Scientist: What is the target?

Colleague: Archease from Thermodesulfobacteriota, possibly just one domain of it. The site is a helical surface with a hydrophobic patch bordered by charged residues.

Scientist: The target sequence: MNRELYRYNFDSKVPIRDIEESLLLAVLAAESLHGRSLVRLDASFCLDSHKRSCVVDAATEVGRAIARIFTGFLTREFGEEAFQVERVGDGPVIGPELKATGAA
The starting 90-residue minibinder: PPNLKAEDVDKLAGGTVPEFTKVVRRQIAVLAELAKRKGNSEAYEIALILKATLELFVAESSSMSDEDRIRVKKALLKQILAVREEVEAQ

Here is the predicted structure of the unmutated complex.
């Protein structure tokens, strides 16, 4: 099983609230494409407002959809220079530190 | 029909779901036709995704918090504006 995590780091000029809005929309878009049940089973993401970072698990089809859609939304709204994204690949992930933070 | 403007975002996001939906459905339809006319398949696919997302939002909005409804509405409006700007610059 390939572990693929997308880690986003956001420039200080991007309001965390706007990032939350874009992530929520990306999750909803993934639900419209794959169904609510599959997204709830497979999606894993965590937005950390203090670190100004977001991690999205892209190892599943649903997770890849969320990451792709979210990246597109961020790029269109803020520009490519407003964030960095890296794929954190095949290394082990220590502990279950990913949590879903959207939808509340 | 009047084009959506950035200054309209807060007003529409603060309004009712039916009022928001009426405007946004039309704006997405206009965007999809513009993208098709310009031969911009990427923008066309985004418009279809935004349409499907809108319809799911409408179906589920009553189970969302007021805050989440506003957040989704704002995000939809901003993406429509951003995609339209890209297609029109073509």
């Amino acid at each position: 099983m390939n572990r693929e995590l997308y880690r986003y780091n956001f420039d200080s000029k991007v309001p965390i609230r706007d990032i939350e809005e874009s992530l929520l929309l990306a999750v909803l878009a993934a639900e419209s494409l794959h169904g609510r049940s599959l997204v709830r089973l497979d999606a894993s993401f965590c937005l950390d407002s203090h670190k100004r970072s977001c991690v999205v698990d892209a190892a599943t089809e649903v997770g890849r959809a969320i990451a792709r859609i979210f990246t597109g939304f961020l790029t269109r709204e803020f520009g490519e220079e407003a964030f960095q994204v890296e794929r954190v690949g095949d290394g082990p992930v220590i502990g279950p530190e990913l949590k879903a933070t959207g939808a509340a | 029909p009047p084009n959506l403007k950035a200054e309209d975002v807060d007003k529409l996001a603060g309004g009712t779901v039916p009022e928001f939906t009426k405007v946004v459905r039309r704006q997405i339809a206009v965007l999809a036709e513009l993208a098709k006319r310009k031969g911009n398949s990427e923008a066309y696919e985004i418009a279809l995704i935004l349409k499907a997302t809108l319809e799911l939002f409408v179906a589920e909005s009553s189970s969302m918090s007021d805050e989440d409804r506003i957040r989704v509405k704002k995000a939809l409006l901003k993406q429509i504006l951003a995609v339209r700007e890209e297609v029109e610059a073509q």

Colleague: All the structures and outcomes here are computed, and none has been checked by experiment.

Scientist: Rate three binder substitutions together: aspartate in place of Glu42, glutamine in place of Met64 and phenylalanine in place of Arg71. On the target, Glu42 grazes Arg76, Met64 touches Leu28, and Arg71 pairs with Glu20 and meets Glu21.

Colleague: They hurt predicted binding. Gln64 lets go of Leu28, and Phe71 lies against target Arg17, Glu20, Glu21 and Leu24 but cannot form a salt bridge. Either loss could contribute.

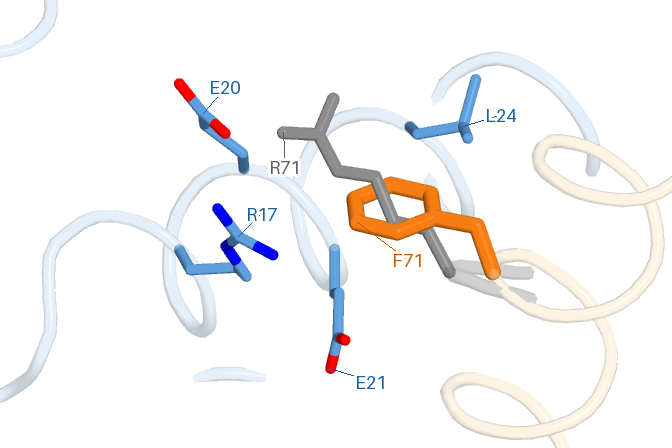
Phenylalanine in place of Arg71 near Arg17, Glu20, Glu21 and Leu24, with the old side chain gray, the new one orange and target residues blue. In every panel, a dashed line is a polar contact in that particular model; the description keeps to bonds found in a majority of the models.

Scientist: Ala75 rests on target Glu21 and Leu25. Might glycine there bind more poorly?

Colleague: No, binding should be similar. Glycine only brushes them, so the methyl group seems dispensable.

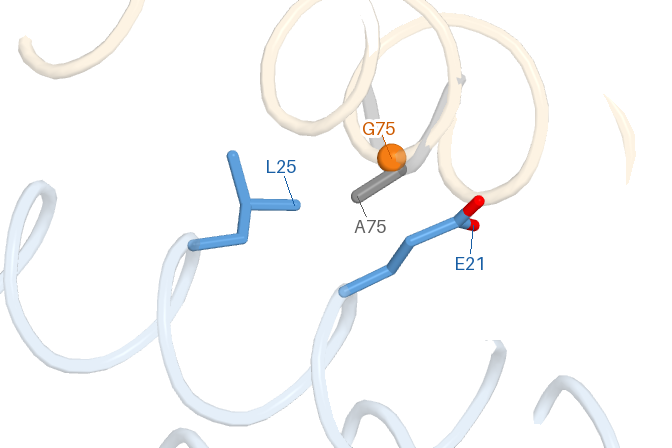
Glycine in place of Ala75, near target Glu21 and Leu25.

Scientist: Any penalty from glutamine in place of Ala82, which touches target Arg76?

Colleague: Yes, a predicted penalty. Glutamine keeps that contact, but binder Lys78 stops packing against target Glu77. The longer side chain may crowd this edge.

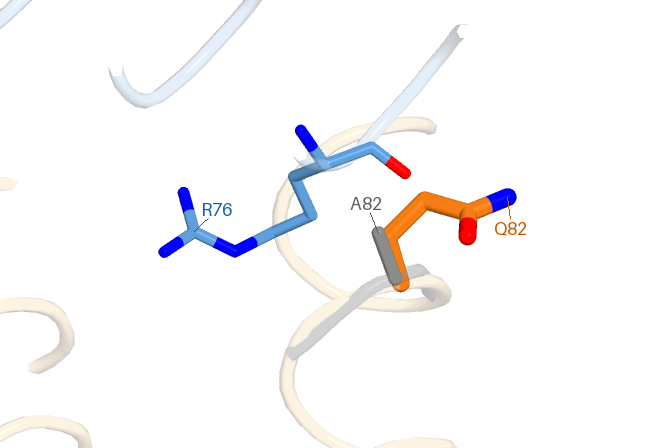
Glutamine in place of Ala82, near target Arg76.

Scientist: Does histidine in place of Ala75, against target Glu21 and Leu25, compromise recognition?

Colleague: Yes, severely in the prediction, and no reliable bound arrangement emerges. Since glycine is tolerated, the ring probably just lacks room.

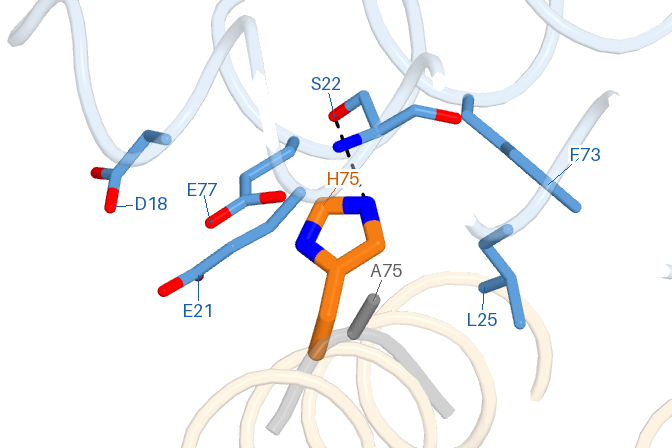
Histidine in place of Ala75, amid target Glu21, Ser22, Leu25 and Phe73.

Scientist: Glu60 forms a salt bridge with target Arg36, close to the like-charged Glu31. Is tryptophan there a good idea or a bad one?

Colleague: Bad; predicted binding drops. Tryptophan leans on Arg36, but that apparently cannot replace the charge pairing.

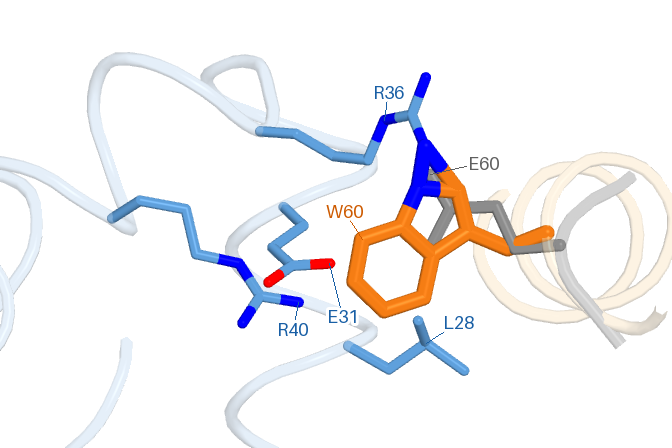
Tryptophan in place of Glu60, near target Leu28, Glu31 and Arg36.

Scientist: Then rate aspartate in place of that same Arg36 partner, Glu60.

Colleague: Neutral, as modelled. Aspartate keeps the bridge and remains near target Glu31, suggesting that charge matters more than length. The starting design is still the incumbent, our best so far.

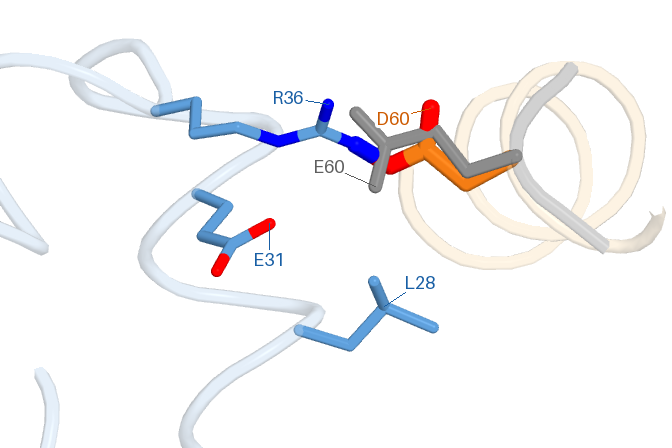
Aspartate in place of Glu60, near target Glu31 and Arg36.

Scientist: Asp68 just reaches target Leu24. Might glutamate there weaken binding?

Colleague: No, little change is expected. Glutamate also only skims Leu24, so the extra length seems to offer nothing.

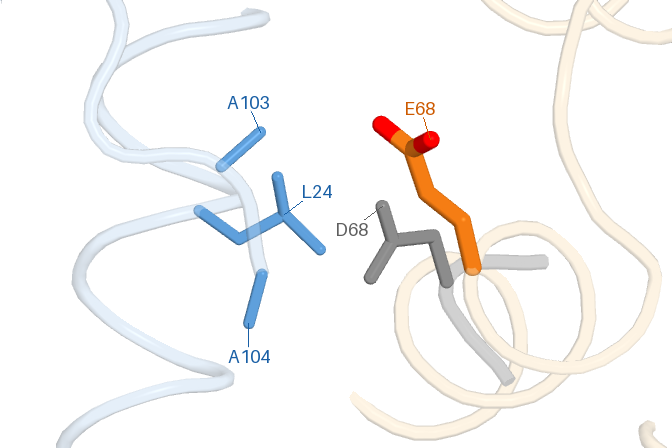
Glutamate in place of Asp68, near target Leu24.

Scientist: Any penalty from isoleucine in place of Leu81, which has no lasting target contact?

Colleague: None; it is a predicted gain and becomes the incumbent. Isoleucine stays off the target too. Binder Arg71 no longer sits near the like-charged target Arg17, but the contacts give no firm explanation.

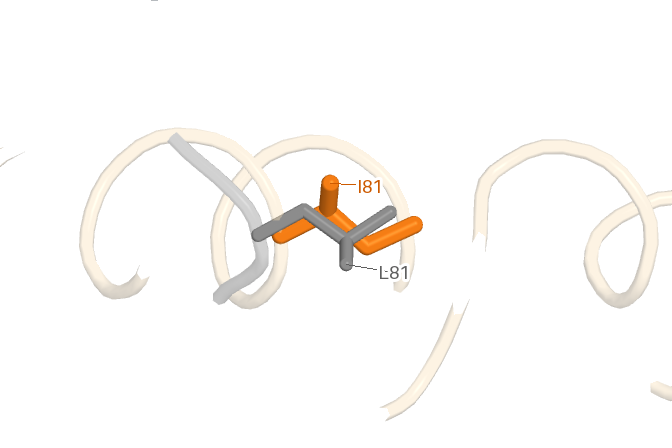
Isoleucine in place of Leu81, with no target residue close enough to draw.

Scientist: The next step puts leucine in place of Phe57, serine in place of Leu76 and glutamine in place of Ala82. The originals touch target Leu28, Leu25 and Arg76, respectively. Is recognition compromised?

Colleague: Yes, predicted binding falls sharply, with no dependable placement on the target. Gln82 is unfavorable alone, and shrinking two hydrophobic side chains may compound that.

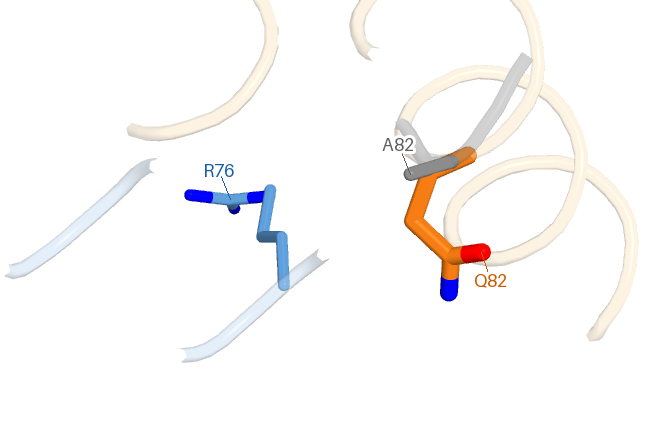
Glutamine in place of Ala82, near target Arg76.

Scientist: Asparagine in place of Leu76, which sits against target Leu25: good idea or bad?

Colleague: Bad; computed affinity declines. Asparagine still reaches Leu25, but a polar amide is probably a poor partner for that hydrocarbon surface.

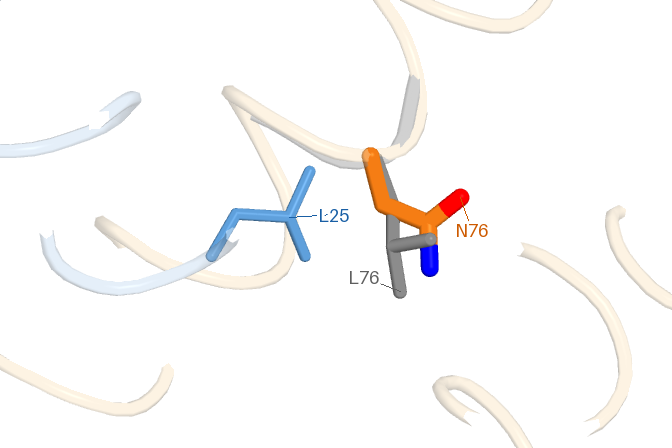
Asparagine in place of Leu76, near target Leu25.

Scientist: Rate arginine in place of Lys74, which lies against target Glu21.

Colleague: It helps greatly in the prediction and joins Ile81 in the incumbent. Arginine forms salt bridges with target Asp18 and Glu21 and packs against Arg17. Its broad guanidinium group can engage both acids, which likely outweighs repulsion from Arg17.

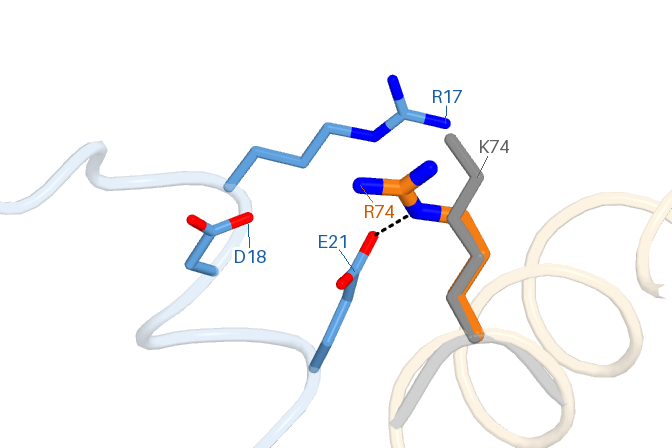
Arginine in place of Lys74, near target Arg17, Asp18 and Glu21.

Scientist: Gln27 makes no consistent target contact. Might histidine there bind more poorly?

Colleague: No, binding should be comparable. Histidine also stays clear of the target, presumably explaining the indifference.

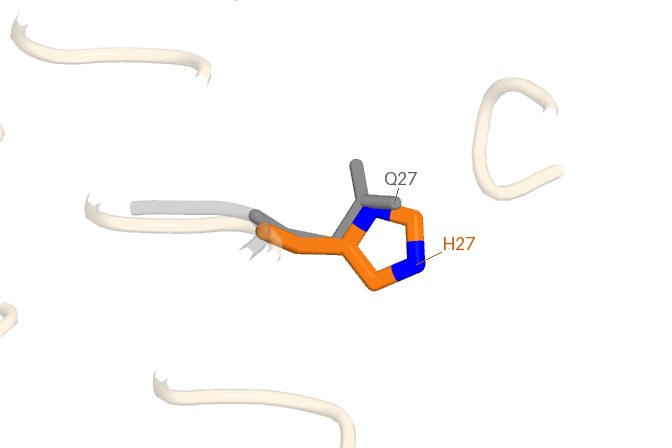
Histidine in place of Gln27, with no target residue close enough to draw.

Scientist: Any penalty from glutamine in place of Glu42, phenylalanine in place of Arg74 and tyrosine in place of Leu76? Glu42 is now off the target, Arg74 bridges to Asp18 and Glu21, and Leu76 touches Leu25.

Colleague: Yes, a large predicted one. Phe74 touches target Glu21 without either bridge, Tyr76 still meets Leu25, and binder Leu50 loses target Phe73. The missing bridges are a likely cause, though this step cannot separate the substitutions.

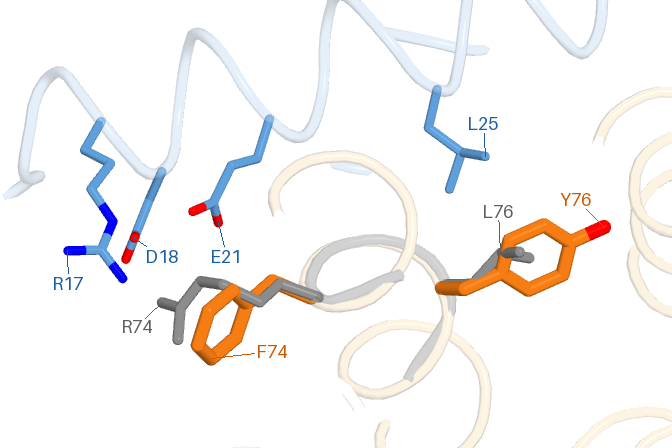
Phenylalanine in place of Arg74 and tyrosine in place of Leu76, near target Arg17, Asp18, Glu21 and Leu25.

Scientist: Does glutamine in place of Ile46, which rests on target Arg76, compromise recognition?

Colleague: No, predicted recognition is essentially unaffected. Glutamine keeps the contact and adds a hydrogen bond, perhaps offset by the cost of shedding water.

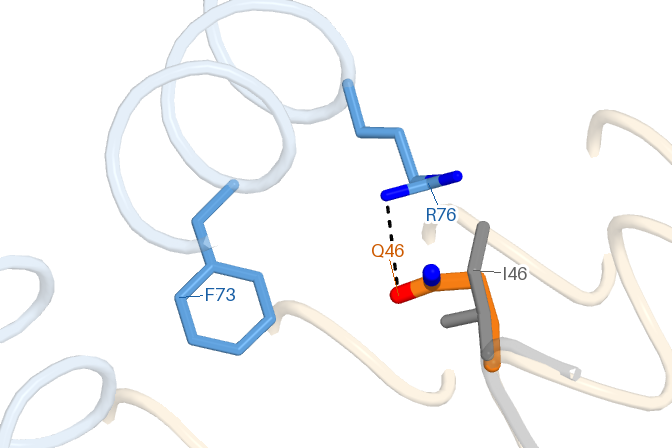
Glutamine in place of Ile46, near target Phe73 and Arg76.

Scientist: Val72 touches target Leu24 and Leu28. Is leucine there a good or bad idea?

Colleague: Neither; modelled binding holds steady, so the incumbent stays. Leucine additionally reaches target Leu25, while binder Met64 loses Leu28, possibly an even trade.

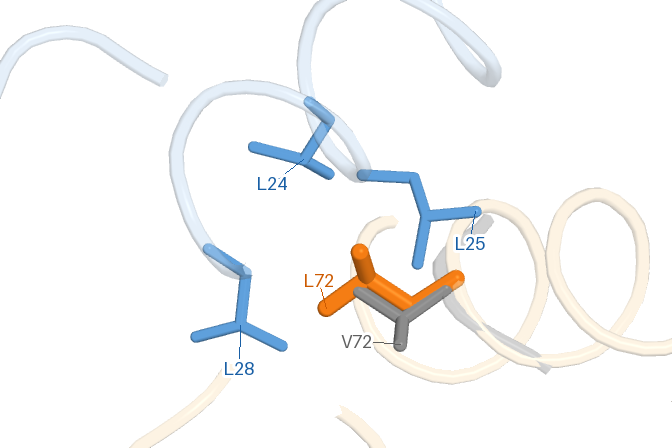
Leucine in place of Val72, near target Leu24, Leu25 and Leu28.

Scientist: Rate leucine in place of Ile49, glycine in place of Ser62 and aspartate in place of Leu77. Ile49 grazes target Ala29, and the others make no regular contact.

Colleague: Together they help predicted binding, and all enter the incumbent. Leu49 nestles against target Ala29, Leu33 and Ile69, while the other two remain off the interface. Fuller hydrophobic packing is plausible, but no variant isolates it.

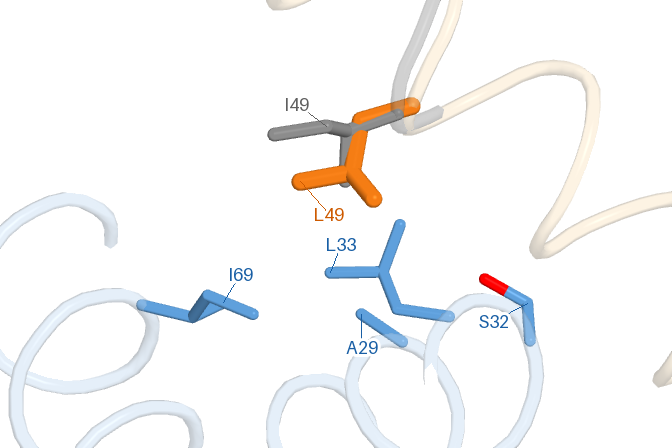
Leucine in place of Ile49, near target Ala29, Ser32, Leu33 and Ile69.

Scientist: Which design is best overall?

Colleague: That one, carrying Leu49, Gly62, Arg74, Asp77 and Ile81. It is predicted to bind far better than the start, with a confidently modelled interface.

Its sequence: PPNLKAEDVDKLAGGTVPEFTKVVRRQIAVLAELAKRKGNSEAYEIALLLKATLELFVAESGSMSDEDRIRVKRALDKQIIAVREEVEAQ

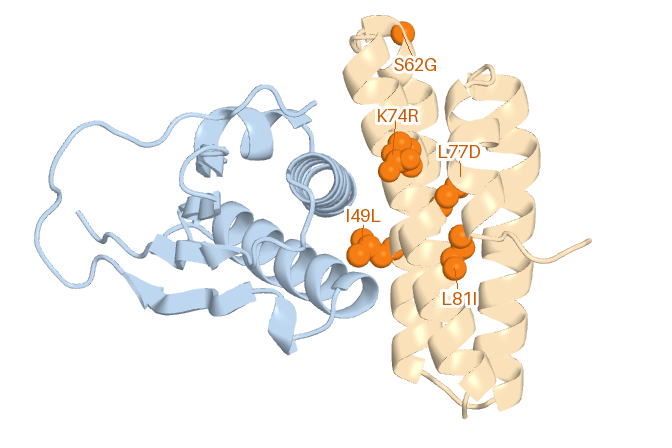
The final complex, with the target pale blue, the binder pale orange and side chains that differ from the start as orange spheres.

Scientist: So what does this target want from a binder?

Colleague: The predictions favor a hydrophobic center with matched charges beside it, presented mainly by the binder's third and fourth helices. Binder Leu49, Leu50, Thr53, Leu56, Met64, Val72 and Leu76 cover the patch formed by target Leu24, Leu25, Leu28, Ala29, Leu33, Ile69 and Phe73. Binder Arg71, Arg74 and Lys78 meet the acidic edge of Asp18, Glu20, Glu21 and Glu77, with arginine at 74 giving the largest predicted gain from a single substitution. Binder Gln79 hydrogen-bonds to target Arg76 and the backbone of Phe73.

They also favor small residues at binder positions 75 and 82 and an acid at 60, although its bridge to target Arg36 is absent from the final model. Avoid bulk at 75 or 82, a polar replacement for binder Leu76, and aromatic rings in place of side chains that form salt bridges.